Scientist: The target is a type II toxin-antitoxin system RelE/ParE family toxin from Burkholderiales: MTLPANARIQAAQSFVRSVRTVLEFLHRQDGVSAVRRYAVLLAQLNEARELLRGNPAAGRPARFLQAHSVQGRVLAERAAAFAAAHGVPHLRELVLKPYVLLYAHGDDLVLLLALKHERQLVFDLA

The starting nanobody, numbered sequentially like the target, is: QVQLQESGGGLVQAGGSLRLSCTTSGRALLTIVYSWFRQAPGEEREFVGAITVVLWWTYYADSVKGRFTISRDNAKNTFYLQMNSLKTEDTAVYYCAAGNSDDPRRRSDYDYWGQGTQVTVSS

Co-folded model of the target and the binder:
């Protein structure tokens, strides 16, 4: 039974930095292609926001929690602890080709954590 | 080349309303924050309000909070300033701006600016 269409969406500073990193990359590209790619990303983020408002659990469980490096495991543990401390204990990913969105959620709050290109190995959560 | 253009300014009586528009184009679309500033004669350009593109968070100067509302239409690449309950002290040239600022109030961090539109509020 789905009743809520009202989860609050918030963004961590790491997510805002992720968007800036994408913009820095696009600013190095020329012309109309960069503007079009950004418009596509913004549309994807808006669709993700609406999806997550109605269903915070829509994404897959976060795959980076299975990291193999020592650094990746430390990052995953920090993210999980932060999420639990803020009442958003479920870490999930949405694929927004060519990006992956990392977020955390509880029942009625979604916290956007980071955005990375699908080929990057780790999210920037610092 | 003009990448931000304001429209909708004019003369209005105190208590009235106006809606300003800012059409964005070109590289000004590769930004995170859109804002309105205003400048009265003899004064510095001051922050009015801003909207971010990612989650549509809005920020307002205390002097306009509750009276002014910023919104954006992504399909038209246009953002708006709805001004209600206008006062004579709202008389100014209004500028739209776009940038990647961490502090939407800091005008030096905006890379793109419109030419301005006059709003005059008569008593």
């Amino acid at each position: 039974m789905t009743l809520p269409a009202n989860a609050r969406i918030q963004a961590a500073q790491s997510f805002v930095r992720s968007v800036r990193t994408v913009l820095e990359f696009l600013h190095r590209q020329d012309g109309v292609s960069a503007v079009r790619r950004y418009a596509v990303l913004l549309a994807q983020l808006n669709e993700a926001r609406e999806l997550l408002r109605g269903n915070p659990a829509a994404g897959r469980p976060a795959r980076f929690l299975q990291a193999h490096s020592v650094q990746g495991r430390v990052l995953a543990e920090r993210a999980a602890a932060f999420a639990a401390a803020h009442g958003v204990p479920h870490l999930r990913e949405l694929v927004l080709k060519p990006y992956v969105l990392l977020y955390a959620h509880g029942d009625d709050l979604v916290l956007l954590l980071a955005l990375k290109h699908e080929r990057q190995l780790v999210f920037d959560l610092a | 080349q003009v990448q931000l253009q304001e429209s909708g300014g004019g003369l209005v009586q105190a208590g009235g309303s106006l809606r300003l528009s800012c059409t964005t184009s070109g590289r000004a679309l590769l930004t995170i924050v859109y804002s309105w500033f205003r400048q009265a004669p003899g004064e510095e350009r001051e922050f009015v309000g801003a909207i971010t593109v990612v989650l549509w968070w809005t920020y307002y100067a205390d002097s306009v909070k509750g009276r002014f509302t910023i919104s954006r239409d992504n399909a038209k690449n246009t953002f708006y300033l709805q001004m209600n309950s206008l006062k004579t002290e709202d008389t100014a040239v209004y500028y739209c701006a776009a940038g990647n600022s961490d502090d939407p109030r800091r005008r030096s961090d905006y890379d793109y600016w419109g030419q301005g539109t006059q709003v005059t509020v008569s008593s």

All structures and binding effects here are computed estimates that only experiments could confirm.

What happens when the binder takes L55A and W57K in CDR2?

Colleague: Predicted affinity increases greatly, and this mutant becomes the parent sequence. L55 lies against target I9, Q10 and R49, whereas alanine only grazes A11 and V16. Lysine gives up W57's contacts with target Q10 and A11, while binder W56 gains target L112. Removing bulk may let W56 settle better, though neither replacement can be credited alone.

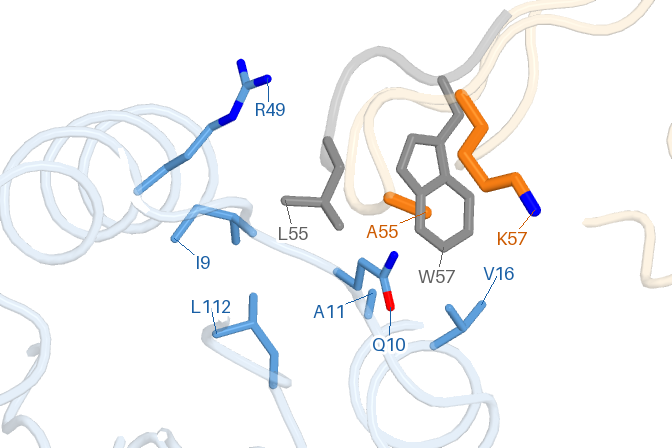
Binder L55A and W57K, old side chains gray and new ones orange, with target I9, Q10, A11, V16, R49 and L112 in blue. In every panel, a dashed line is a polar contact in that particular model; the discussion ignores those that don't recur across predictions.

Scientist: And W56F, between those two positions?

Colleague: It is predicted to weaken binding. Tryptophan touches target I9, L45, R49 and L112 and hydrogen-bonds to N46. Phenylalanine keeps only R49, probably because its ring is smaller and lacks a hydrogen-bond donor. W56 stays.

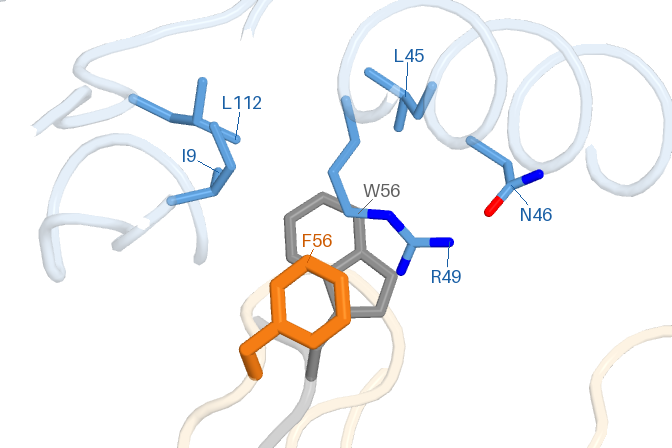
Binder W56F with target I9, L45, N46, R49 and L112.

Scientist: What about S101W in CDR3?

Colleague: Predicted affinity is about the same, so serine remains. Both residues merely brush target R20, and the large ring finds no new partner.

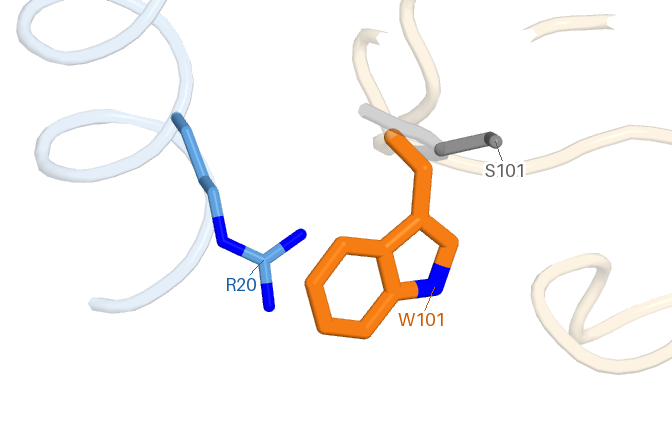
Binder S101W beside target R20.

Scientist: How does T31V in CDR1 fare?

Colleague: It is strongly disfavored by the calculation and is dropped. T31 hydrogen-bonds through its backbone to target Y38, but the mutant cannot be placed reliably. Valine swaps a hydroxyl for a methyl, so the hydroxyl may matter, although the contacts don't show how.

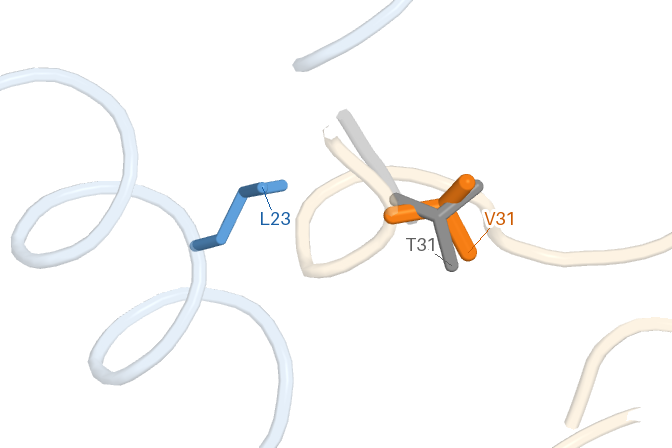
Binder T31V laid onto the parent's pose, near target L23.

Scientist: What does S101G do?

Colleague: It gives a predicted gain and joins the parent sequence. Glycine, like serine, hardly reaches target R20, so the contacts offer no explanation. Its backbone freedom might suit the loop.

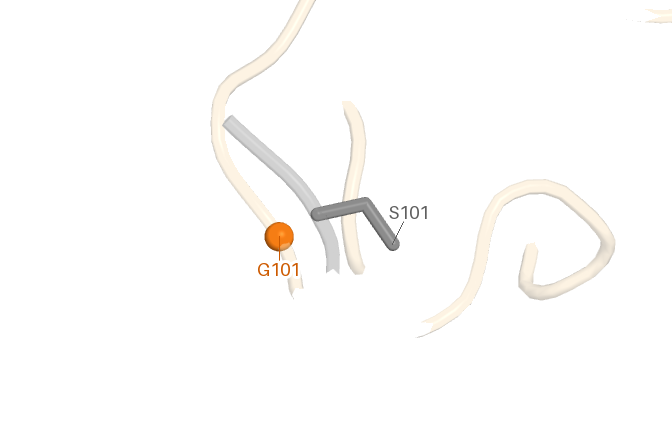
Binder S101G, with no target residue close enough to draw.

Scientist: Suppose L30V comes with D102R.

Colleague: Predicted affinity decreases, and neither is kept. The shorter valine loses target L23 and the backbone hydrogen bond to H27, although binder I32 picks up L23. Arginine removes D102's salt bridge with target R20 and brings like charges together. Either replacement could be responsible.

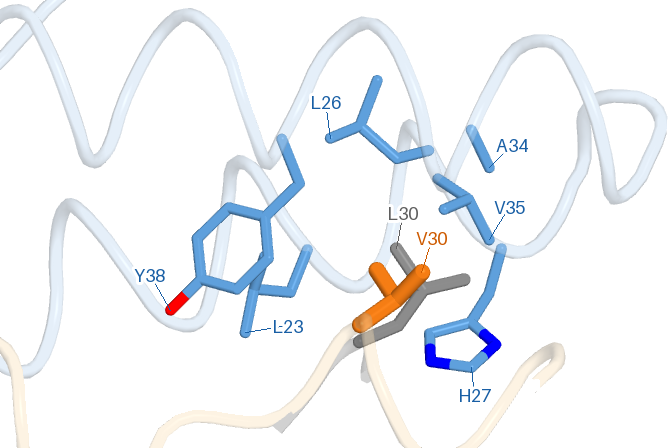
Binder L30V with target L23, L26, H27, A34, V35 and Y38.

Scientist: How about T52N, A55S and D102E together?

Colleague: They are computed to be favorable, and all three carry forward. N52 makes faint contact with target V16, where threonine has no stable partner, and S55 skims target A11 and V16 as alanine does. E102 loses the salt bridge to target R20. Meanwhile, binder I32 gains target V19 and L23, and binder V54 gains V16. Fuller hydrophobic packing along that helix may outweigh the lost charge pair, but the individual contributions are unresolved.

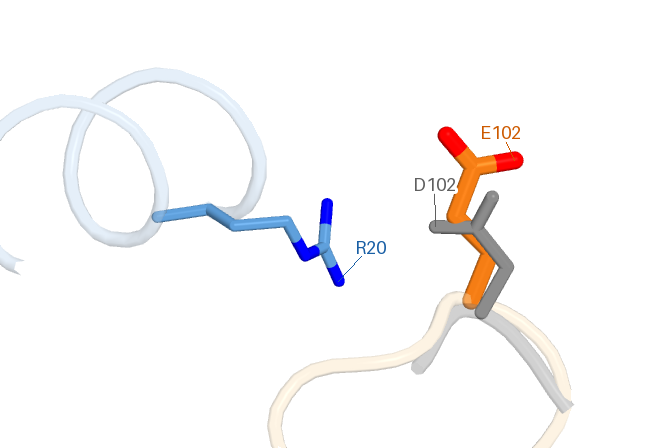
Binder D102E beside target R20.

Scientist: What follows from T31S, W56F and E102D?

Colleague: A predicted loss, so the parent sequence stands. S31 keeps the backbone bond to target Y38, and D102 restores the salt bridge with R20. However, F56 loses target L45, N46 and L112, and binder I32 loses V19. That fits the result for W56F alone, without clearing the other two replacements.

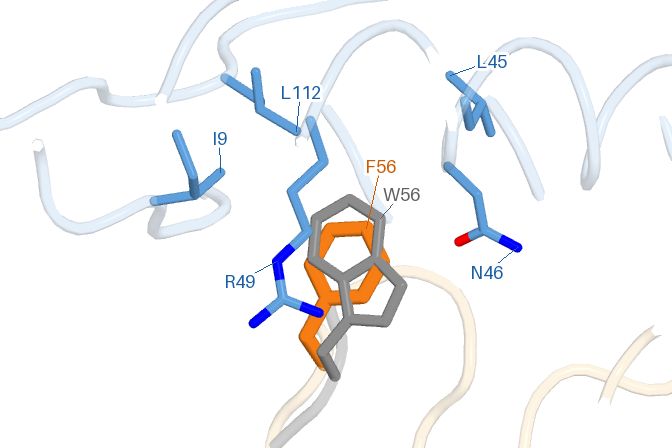
Binder W56F near target I9, L45, N46, R49 and L112.

Scientist: And the mutant with T31Y, V54F and S55M?

Colleague: Predicted affinity decreases sharply, and it is set aside. F54 trades target F15 and V16 for Y38, L41, L42 and L45, while M55 rests on target A11 and V16 and Y31 reaches H27. Binder L29 and Y34 add hydrogen bonds to target Y38, but binder L30 loses L23. Despite the new contacts, the added bulk may shift the loops out of a better fit.

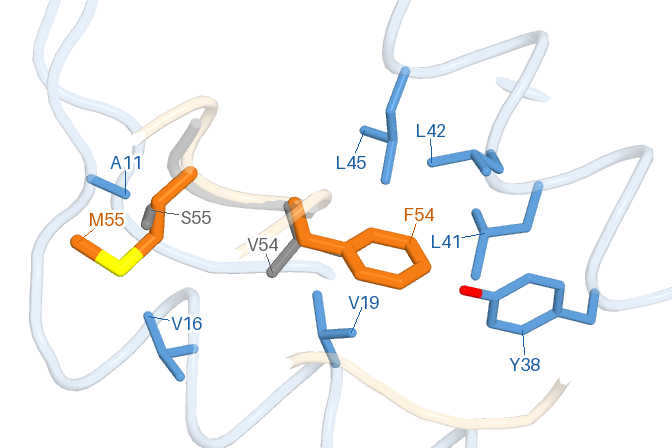
Binder V54F and S55M with target A11, V16, V19, Y38, L41, L42 and L45.

Scientist: What about N52L with V53W?

Colleague: That pair is computed to be very unfavorable and is not retained. In the parent sequence, N52 grazes target V16 and V53 sits against L42. The mutant has no trustworthy modelled placement, so crowding by tryptophan is only a guess, and leucine may contribute too.

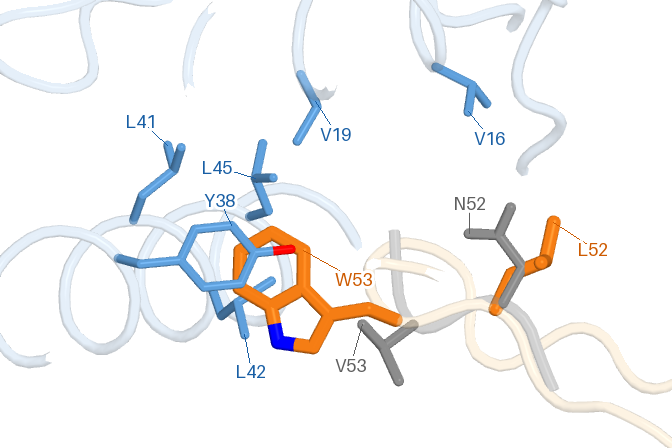
Binder N52L and V53W laid onto the parent's pose, with target V16, V19, Y38, L41, L42 and L45.

Scientist: How do R27S and T31W compare with the parent sequence?

Colleague: They bring a large predicted loss, so it is unchanged. Binder R27 lies against target H27 and hydrogen-bonds to the backbone of H27 and Q29. Serine, apparently too short for that, only brushes target V35. W31 keeps the backbone bond to target Y38, but binder I32 loses V19. Both lost reach and added bulk could matter.

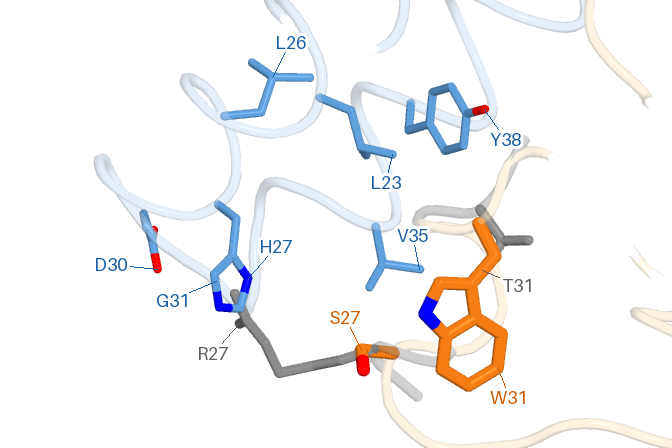
Binder R27S and T31W with target L23, L26, H27, D30, G31, V35 and Y38.

Scientist: What if I32P accompanies E102Q?

Colleague: The mutant is disfavored by the calculation and left behind. I32 spans target V16, V19, R20 and L23, whereas proline retains only L23. Binder L30 and V54 also lose target L23 and V16, respectively, though Q102 now leans on R20. Proline's compact, rigid ring plausibly covers less of the helix and disturbs its neighbours, but its effect is not isolated.

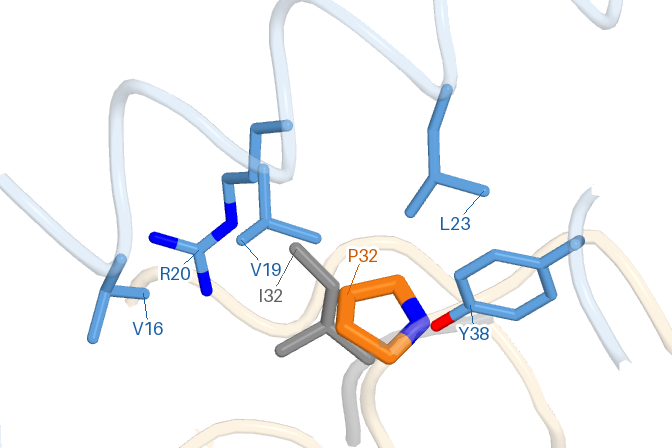
Binder I32P with target V16, V19, R20, L23 and Y38.

Scientist: And N100T plus R105Y in CDR3?

Colleague: The calculation is essentially neutral, and the parent sequence stays. Position 100 bonds to target R20 through its backbone, which threonine also supplies, and neither residue at 105 holds a lasting target contact. Binder R27 gains a hydrogen bond to target H27 without evident net benefit.

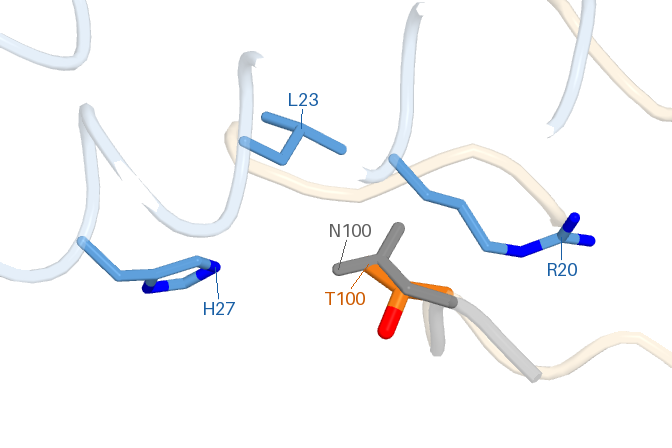
Binder N100T with target R20, L23 and H27.

Scientist: What do R27N, W56Y and E102D give?

Colleague: They are predicted to weaken binding greatly, and none is kept. The mutant's placement is too uncertain to read contacts from. Shorter side chains may compromise both R27's bonds to the target backbone and W56's fit around target N46, but that is an inference.

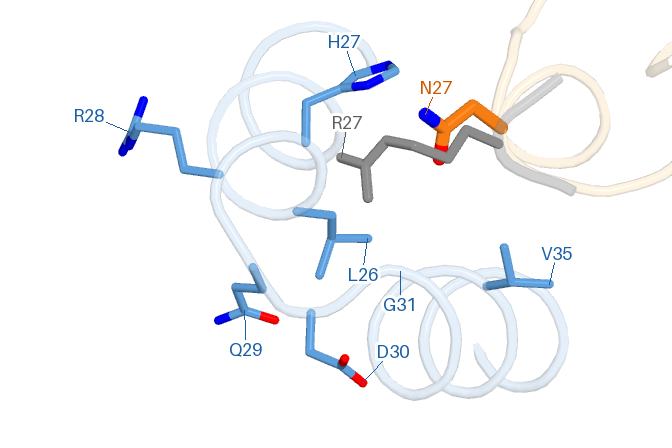
Binder R27N laid onto the parent's pose, near target L26 through G31 and V35.

Scientist: How about T31V with S55F?

Colleague: The pair is strongly disfavored by the calculation and is discarded. V31 retains the backbone bond to target Y38, and F55 presses against A11, F15 and V16. Yet binder L30 loses target L23, and binder V54 loses V16. T31V alone already gives a large predicted loss in an earlier parent sequence, so phenylalanine's share is unclear.

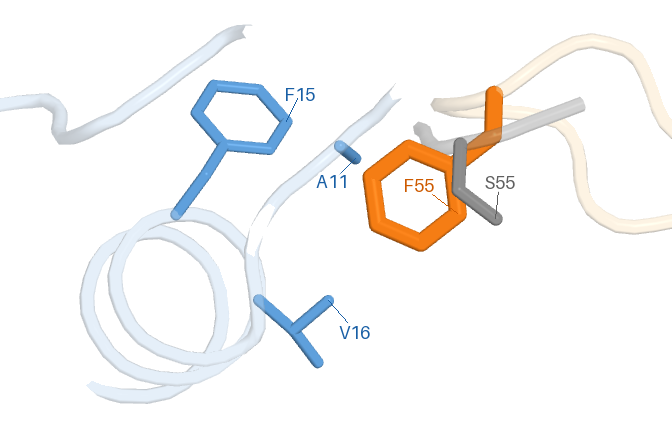
Binder S55F with target A11, F15 and V16.

Scientist: Which design ranks highest overall?

Colleague: The one carrying T52N, L55S, W57K, S101G and D102E relative to the start. It shows a large predicted gain and a confidently modelled interface. Its sequence is: QVQLQESGGGLVQAGGSLRLSCTTSGRALLTIVYSWFRQAPGEEREFVGAINVVSWKTYYADSVKGRFTISRDNAKNTFYLQMNSLKTEDTAVYYCAAGNGEDPRRRSDYDYWGQGTQVTVSS

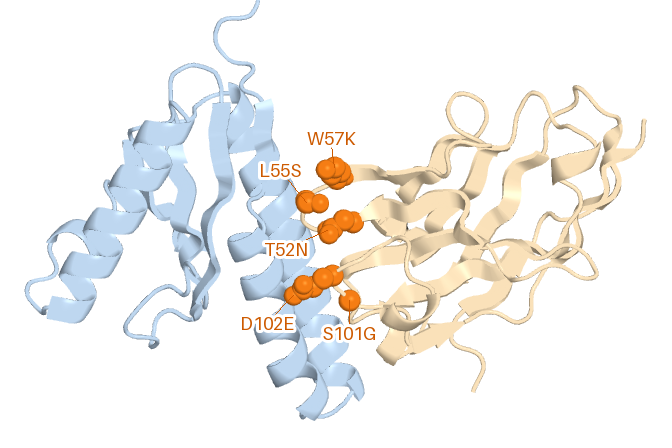
The whole final complex, target pale blue and binder pale orange, with side chains that differ from the start as orange spheres.

Scientist: So what does this target want from a binder?

Colleague: The predictions favor moderately sized hydrophobic side chains against its helices. Binder L29 and L30 meet target V35, with L30 extending to L23, H27, A34 and Y38. Binder I32 and V54 cover the helical face from target F15 to L23, and binder V53 meets L42. Around that core, they favor a long hydrogen-bond donor, arginine, at binder position 27, and tryptophan at 56, which combines broad packing with a bond to target N46.

Elsewhere in the binder, they favor threonine at 31, glycine at 101 and, judging from combined replacements, a small residue at 55. Positions 100 and 101 reach target R20 through their backbones in the final design, and a salt bridge from 102 appears dispensable. The predictions argue against valine at 31 and phenylalanine at 56. With less certainty about each position, they also argue against shortening 27 or 30, proline at 32, and extra bulk at 31 or 52 through 55, even when that bulk adds contacts.